# Reshaping an antibody against a HicA family toxin

The target is a type II toxin-antitoxin system HicA family toxin from Planctomycetota.

Target sequence: MKRLSGKDMCRALERKGWRFARIKSSHHIYISPDGLRSVPVPVHGNKTLPIGTQRVFMRQTGLSTADL

Starting antibody Fv, numbered sequentially along each chain: VH: EVKLEESGAELVRPGASVTLSCAASGYTFTDYDMHWVKQPPVGGLEWIGTLNPLVGTAAYNQNFKGRATLTADKSSSTAYMELRSLTSEDSAVYYCTRLFFDVEDDEIVQYLDYWGQGTSVTVSS VL: DIQMTQSPSSLSASLGGKVTITCQSSQDIYKNLGWYQHKPGKGPRLLIHYASRLEPDIPSRFSGSGSGRDYSFSISNLEPEDTATYYCLQTESLPFTFGAGTKLELK

Backbone model:
Amino acid sequence: MKRLSGKDMCRALERKGWRFARIKSSHHIYISPDGLRSVPVPVHGNKTLPIGTQRVFMRQTGLSTADL
Amino acid sequence: EVKLEESGAELVRPGASVTLSCAASGYTFTDYDMHWVKQPPVGGLEWIGTLNPLVGTAAYNQNFKGRATLTADKSSSTAYMELRSLTSEDSAVYYCTRLFFDVEDDEIVQYLDYWGQGTSVTVSS
Amino acid sequence: DIQMTQSPSSLSASLGGKVTITCQSSQDIYKNLGWYQHKPGKGPRLLIHYASRLEPDIPSRFSGSGSGRDYSFSISNLEPEDTATYYCLQTESLPFTFGAGTKLELK
């Protein structure tokens, strides 16, 4: 599985229609295309996300490995 | 201090509508989704729906779809639930509650952290 | 919809004792499970989130554990104020669903 940084995750979400809402601490908050869900994306420069965090993001947002 | 203050008790007739309010304070109202939960006099808790107060979108439990409407007024930091076509089965205590979410120890977590005191609705013929 | 099966429906226990309550989900909820205390006339109070993480100001005699589909909650050193109804709640996916509740009474 391709490993993403928080910044890479933000770009993947944007490509799937998620919208940036705000920054809260080091978390970039995104709103789903239907407006019903928000997810916090941890952004720490160019560091890759822990693999468990990336898997949870993909499950909760519906991103597939093809979307990476 | 986070507080959710709900409107007072309601006594209504079958077939009527009621609007309940939930005034939020101690946090940025538009940062967190607001949820509503029903407690009937007998039985357990039932989730009604969620409202994103920033954009105004809502989703509902199928049992309430078409009868419930969730809205918010950003200027007063107040969430509202309208219930229509009331029957005796709608007699219950209704709670508003805030959905918290964040990343904790590299895991995404979400949970209902603060609750209102509840609004009693009694539907009597 | 994710079904939550909570056991037992009621408990009677002695002061200073210990009780354990369980919840089983119909599918993996990835520890997105909270435990709540509910007393008459008040809103539910969150005790534990993410299966095992105590809320601030909740005493350590409350504990939770579990993963996958199987979760448990315990209260040790029972005190009179622990008389309440306890619920689990899954927040993995909408609609959020509660266990049926456990009424705890102290002798």
């Amino acid at each position: 599985m391709k490993r993403l940084s928080g910044k890479d995750m933000c770009r993947a979400l944007e490509r799937k229609g998620w919208r940036f809402a705000r920054i809260k601490s080091s978390h970039h908050i995104y709103i789903s295309p239907d407006g019903l869900r928000s997810v916090p994306v941890p952004v720490h420069g160019n560091k890759t996300l822990p693999i468990g965090t990336q898997r949870v993001f993909m499950r909760q947002t519906g991103l597939s490995t093809a979307d990476l | 201090e986070v507080k959710l203050e709900e409107s007072g008790a309601e006594l209504v007739r079958p077939g009527a509508s009621v609007t309940l309010s939930c005034a939020a304070s101690g946090y940025t109202f538009t940062d967190y989704d607001m949820h509503w939960v029903k407690q009937p006099p007998v039985g357990g808790l039932e989730w009604i729906g969620t409202l994103n107060p920033l954009v105004g979108t809502a989703a509902y439990n199928q049992n309430f779809k078409g009868r419930a409407t969730l809205t918010a007024d950003k200027s007063s930091s107040t969430a509202y639930m309208e219930l229509r076509s009331l029957t005796s089965e709608d007699s219950a205590v209704y709670y508003c509650t805030r959905l918290f979410f964040d990343v904790e120890d590299d895991e995404i977590v979400q949970y209902l952290d603060y609750w209102g005191q509840g609004t009693s609705v009694t539907v009597s013929s | 919809d994710i079904q939550m099966t909570q056991s037992p429906s009621s408990l009677s226990a002695s002061l200073g004792g210990k009780v354990t309550i369980t919840c089983q989900s119909s599918q993996d909820i990835y520890k997105n499970l909270g435990w709540y205390q509910h007393k008459p006339g008040k809103g539910p109070r969150l005790l534990i989130h993410y299966a095992s993480r105590l809320e601030p100001d909740i005493p350590s005699r409350f504990s939770g554990s579990g993963s996958g589909r199987d979760y448990s909650f315990s209260i040790s050193n029972l005190e009179p104020e622990d008389t309440a109804t306890y619920y689990c709640l899954q927040t993995e996916s909408l609609p959020f669903t509660f266990g049926a509740g456990t009424k705890l009474e102290l002798k």

All structures and outcomes here are computed predictions, not measurements.

## The heavy loops along the target's strands

The first mutant combines heavy F101Y and D102Y in CDR-H3. Heavy F101 lies against target I29, S38 and P40, while heavy D102 hydrogen-bonds to target H27. Does this pair make the antibody a better binder?

No, it is predicted to be a far worse one, and the starting design remains the incumbent, the best design so far. The mutant has no reliable modelled placement on the target. The larger side chains may crowd this surface, but their effects cannot be separated.

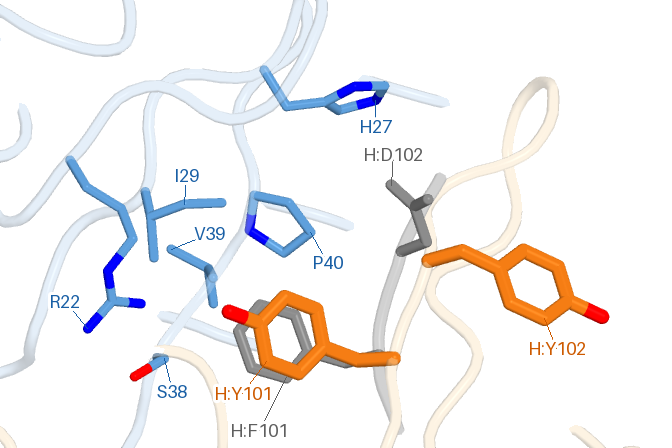
Heavy F101Y and D102Y, with old side chains in gray, new ones in orange, and target R22, H27, I29, S38, V39 and P40 in blue. These views use one predicted model apiece and draw its polar contacts as dashes; the text follows the consensus of the predictions, so the two can differ.

Heavy F101V trades that same ring, beside target I29, S38 and P40, for a small branched side chain. Is this mutant expected to keep, gain or lose binding?

It is likely to keep it, and the incumbent stays. Valine reaches only target P40, and heavy V103 slips off target H27. The broader coverage of the ring appears dispensable.

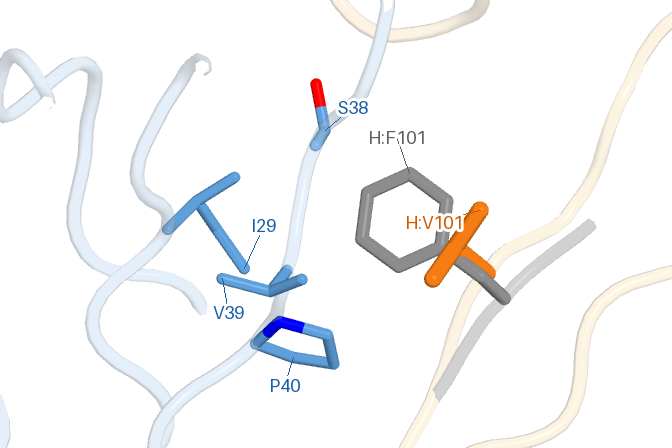
Heavy F101V beside target I29, S38, V39 and P40.

Next, heavy F101L replaces the ring with leucine, while heavy Y32H in CDR-H1 replaces a tyrosine that hydrogen-bonds to target K24. Should this be considered a gain-of-binding mutant?

No, the predicted effect is neutral, and neither change is carried forward. Leucine covers the same target residues as phenylalanine, while histidine only grazes target K24. Target R22 switches its salt bridge from heavy D31 to heavy D33, and heavy N52 loses its bond to the backbone of target G35. New packing by heavy D31 and L54 may balance the losses.

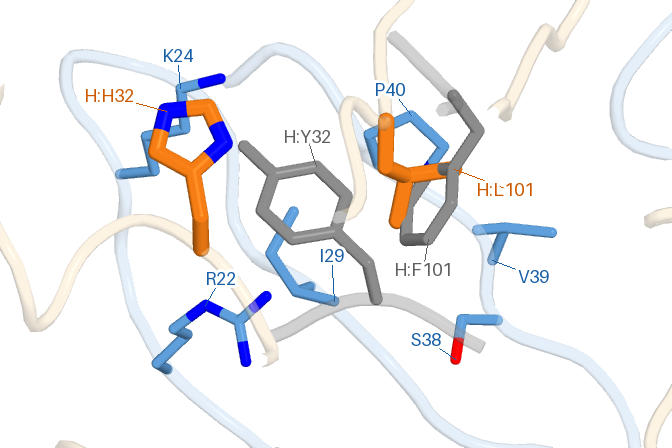
Heavy F101L and Y32H with target R22, K24, I29, S38, V39 and P40.

Heavy D31S and D102Q each remove a negative charge. Heavy D31 rests against target R22 and forms a salt bridge with it, and heavy D102 bonds to target H27. Do these changes reduce affinity?

Yes, predicted affinity falls sharply, so the incumbent stands. No dependable bound arrangement emerges, which leaves no contacts to show which change does the harm.

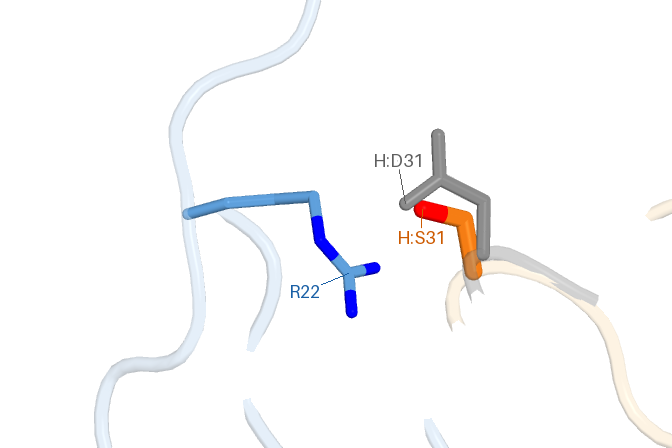
Heavy D31S near target R22, with the mutant laid onto the earlier design's pose.

Heavy V103L lengthens a nonpolar CDR-H3 side chain that sits against target H27, P40 and P42. Would this mutant bind less well than the incumbent?

No, it is predicted to bind better, and it becomes the incumbent. Leucine keeps target H27 and P42 and exchanges P40 for F57, on a target helix. Its extra reach toward that aromatic ring plausibly buries more nonpolar surface. Distant contacts shift too: heavy L54 meets target R22 and light L94 meets target L36, while heavy D31 loses its packing and salt bridge with target R22, and heavy Y32 its bond to target K24.

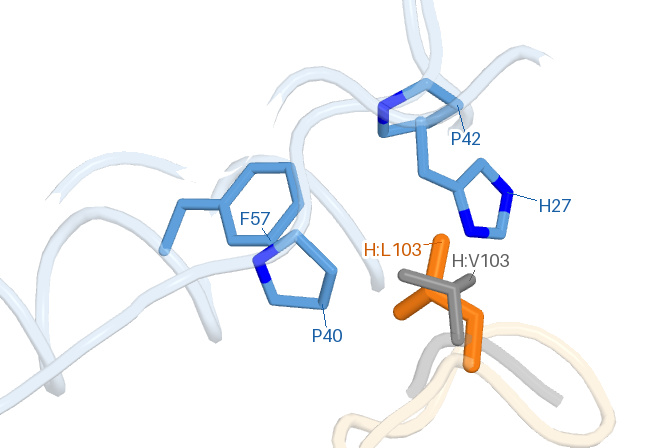
Heavy V103L among target H27, P40, P42 and F57.

With that leucine in place, heavy D102E adds one carbon to the acidic side chain that bonds to target H27. Would you keep this mutant or drop it?

Drop it, because predicted binding suffers. Glutamate finds no lasting partner, and neighboring heavy L103 loses touch with target H27. Since the charge is unchanged, the longer side chain probably fits this part of the loop less well.

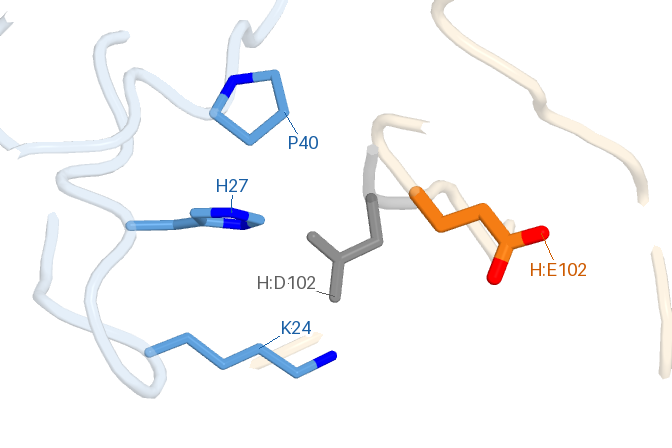
Heavy D102E near target K24, H27 and P40.

## Contacts from the heavy and light chains

Heavy L103S replaces the leucine lying against target H27, P42 and F57. With it comes light E92R in CDR-L3, where glutamate makes a salt bridge to target R59 and a hydrogen bond to target Q60. Does this combination make a better binder?

No, the prediction is far worse, and the mutant is set aside. Its position on the target is too uncertain to read contacts from. Serine offers little nonpolar surface, and arginine could repel target R59, so either change or both may be responsible.

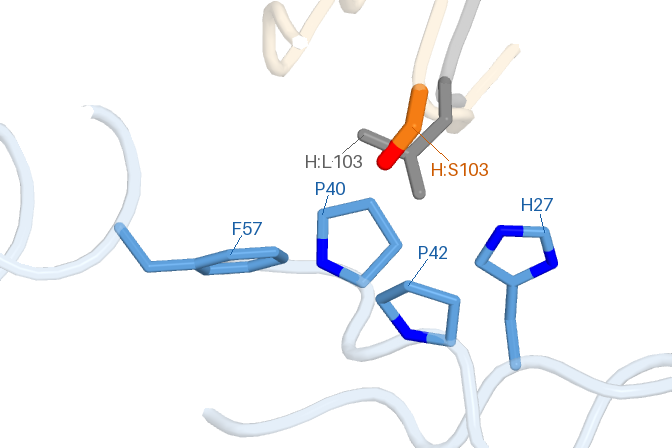
Heavy L103S with target H27, P40, P42 and F57.

In CDR-H1, heavy Y32H now comes with heavy D33N. In the incumbent, the tyrosine only brushes target R22 and K24, and the aspartate forms a salt bridge with target R22. Should we expect a gain of binding?

Yes, the predicted gain is large, and both changes join heavy V103L in the new incumbent. Histidine has no persistent target contact, but asparagine hydrogen-bonds to the backbone of target L36. Heavy D31 recovers its packing and salt bridge with target R22, and heavy N52 bonds to the backbone of target G35. Some contacts disappear, including the bond from heavy D102 to target H27, so that bond seems not to be essential.

Unlike aspartate, asparagine can donate a side-chain hydrogen bond, which may suit the backbone of this target loop. Still, neither change is tested alone, so the credit belongs to the pair.

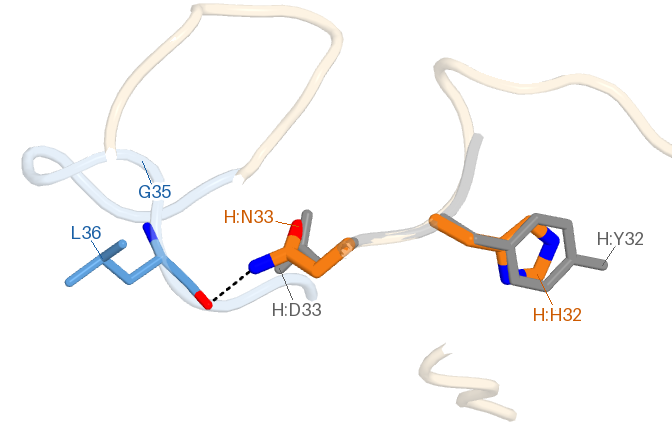
Heavy D33N and Y32H near target G35 and L36, with the old binder laid onto the new pose.

## Around target R22 and the D34 to L36 loop

Heavy D31S and light L94A both shorten side chains. Heavy D31 holds target R22 through packing, a salt bridge and a backbone hydrogen bond, while light L94 leans on target L36. Is binding expected to hold, rise or fall?

It is likely to fall, so the incumbent is unchanged. Serine retains only the backbone bond, and alanine makes no consistent contact. Heavy N33 also moves its bond from target L36 to G35. Reduced packing at either shortened side chain could account for the decline.

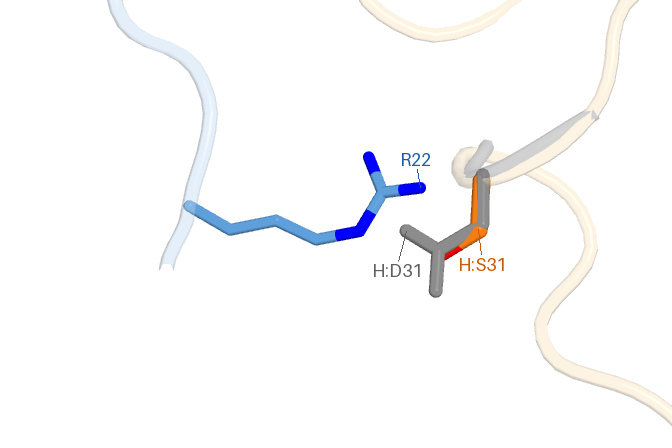
Heavy D31S beside target R22.

Heavy T57D alters a CDR-H2 threonine that bonds to the backbone of target D34. Alongside it, heavy F101Y adds a hydroxyl to the ring covering target I29, S38 and P40. Would this mutant bind less well than the incumbent?

Yes, far less well in the prediction, and it is discarded. Tyrosine preserves the ring's contacts and even adds a hydrogen bond to target R22. Aspartate sits against target D34 and G35 without threonine's bond, and heavy I108 leaves target P40. Placing one acid beside another may be costly, as may accommodating the hydroxyl, but this pair cannot distinguish the two.

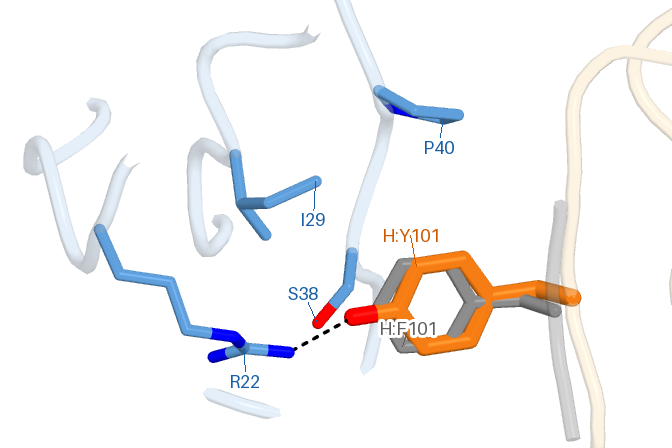
Heavy F101Y with target R22, I29, S38 and P40.

Heavy N52T changes the residue bonded to the backbone of target G35, and heavy L103E puts an acid where leucine touches target H27 and P42. Do these changes lower affinity?

Yes, computed affinity drops a long way, and the incumbent stays. Threonine preserves the backbone bond, and glutamate keeps leucine's neighbors while adding a hydrogen bond to target H27, so the local contacts do not explain the loss. One possibility is the cost of pulling a charge out of water into a largely nonpolar site, though the threonine may contribute.

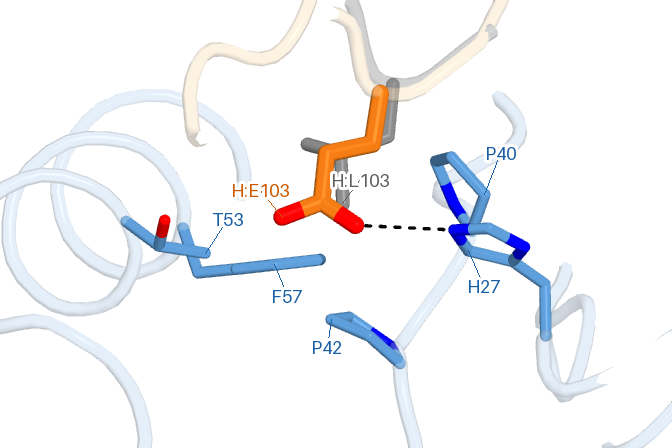
Heavy L103E among target H27, P40, P42, T53 and F57.

Heavy D31N keeps the size but removes the charge of the aspartate that lies against target R22 and forms a salt bridge with it. Would you keep this one or drop it?

Either would do, since predicted binding hardly shifts, and the incumbent retains aspartate. Asparagine maintains the packing and backbone bond, with an ordinary hydrogen bond replacing the salt bridge. A close polar fit to target R22 seems to matter more here than charge.

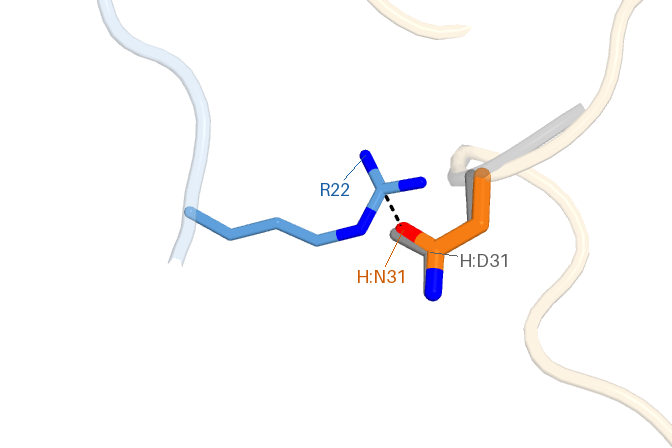
Heavy D31N beside target R22.

## The rim and the target's helix

Heavy E107D and Q110T shorten two CDR-H3 residues that merely skim target V56 and R37, respectively. Does trimming them make a better binder?

No, the prediction is much the same, and neither change is adopted. The new residues have no regular target contact, which suggests that these positions contribute little. Heavy D106 gains a backbone hydrogen bond to target T53 without evident benefit.

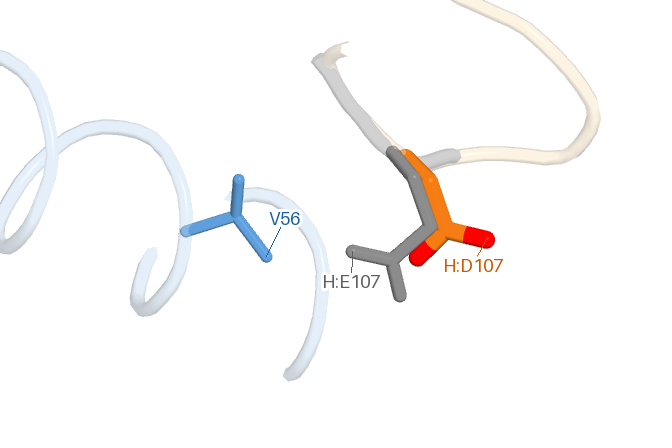
Heavy E107D near target V56.

Heavy V55D introduces a charge in CDR-H2, where valine makes only glancing contact with target R19 and G35. Would you expect binding to be kept, gained or lost?

Some is likely to be lost, so valine stays. Aspartate forms a salt bridge with target R19, but heavy N33 loses its bond to the backbone of target L36. The new ion pair may not repay that disturbance or the cost of stripping water from the acid.

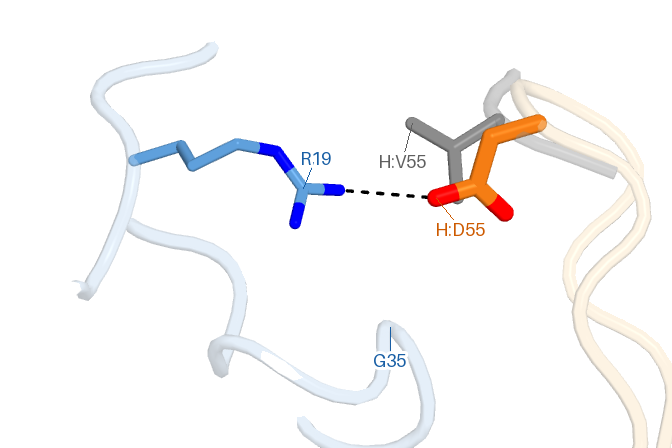
Heavy V55D with target R19 and G35.

Heavy D106H and I108F bring rings into CDR-H3. The aspartate lightly touches target P50, T53 and V56, while the isoleucine nestles among target V39, P40, V56, F57 and Q60. Should this count as a gain-of-binding mutant?

Yes, it is predicted to gain binding, and it becomes the incumbent. Histidine settles against target P50 and hydrogen-bonds to target T53. Phenylalanine retains target V39, P40 and Q60 but gives up V56 and F57, while heavy L103 picks up target F57. The loop may fit the strand and helix more snugly as a whole, although the share of each change is unknown.

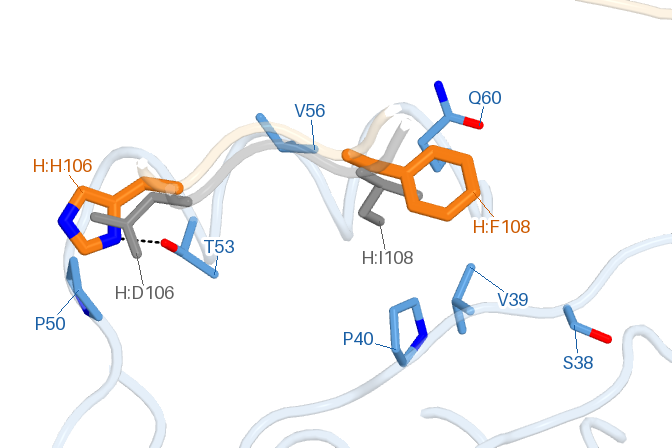
Heavy I108F and D106H with target S38, V39, P40, P50, T53, V56 and Q60.

## The whole interface

The best design overall carries heavy Y32H, D33N, V103L, D106H and I108F. It is predicted to bind far better than the starting antibody, and its interface is modelled with confidence.

Final sequence: VH: EVKLEESGAELVRPGASVTLSCAASGYTFTDHNMHWVKQPPVGGLEWIGTLNPLVGTAAYNQNFKGRATLTADKSSSTAYMELRSLTSEDSAVYYCTRLFFDLEDHEFVQYLDYWGQGTSVTVSS VL: DIQMTQSPSSLSASLGGKVTITCQSSQDIYKNLGWYQHKPGKGPRLLIHYASRLEPDIPSRFSGSGSGRDYSFSISNLEPEDTATYYCLQTESLPFTFGAGTKLELK

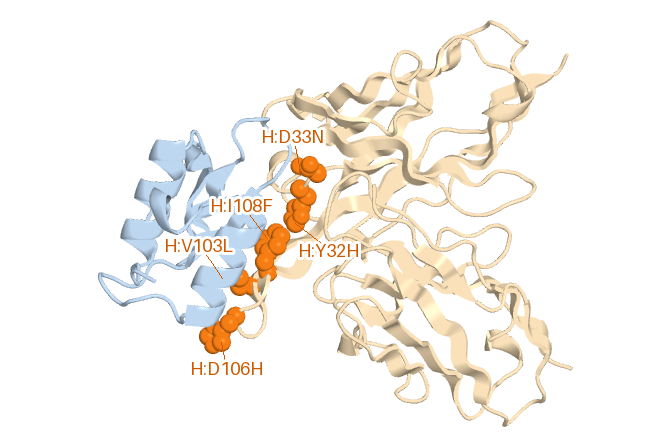
The final complex, with the target in pale blue, the binder in pale orange and the side chains that differ from the start as orange spheres.

What does this target want from a binder? The predictions favor nonpolar CDR-H3 side chains across its strands and helix. Leucine improves on valine at heavy 103, against target P42 and F57. Heavy 101, over target P40, accepts phenylalanine, valine or, in a paired change, leucine. Heavy H106 and F108 are favored together, the first meeting target P50 and T53 and the second target V39, P40 and Q60.

Around this core, the predictions favor well-fitted polar contacts. Aspartate or asparagine at heavy 31 engages target R22. Heavy N33, favored together with heavy H32, joins heavy N52 and T57 in bonding to the target backbone at G35 and L36. Light Y30 and the acidic light E92 meet target R59.

The predictions argue against glutamate at heavy 102, where every mutant lacking aspartate fares worse, and against aspartate at heavy 55. With less certainty, because they appear only in pairs, they also disfavor heavy D31S, N52T, T57D, F101Y, L103S and L103E, and light E92R and L94A. They favor preserving the nonpolar core and the bonds to the target's backbone over adding a salt bridge or hydrogen bond for its own sake.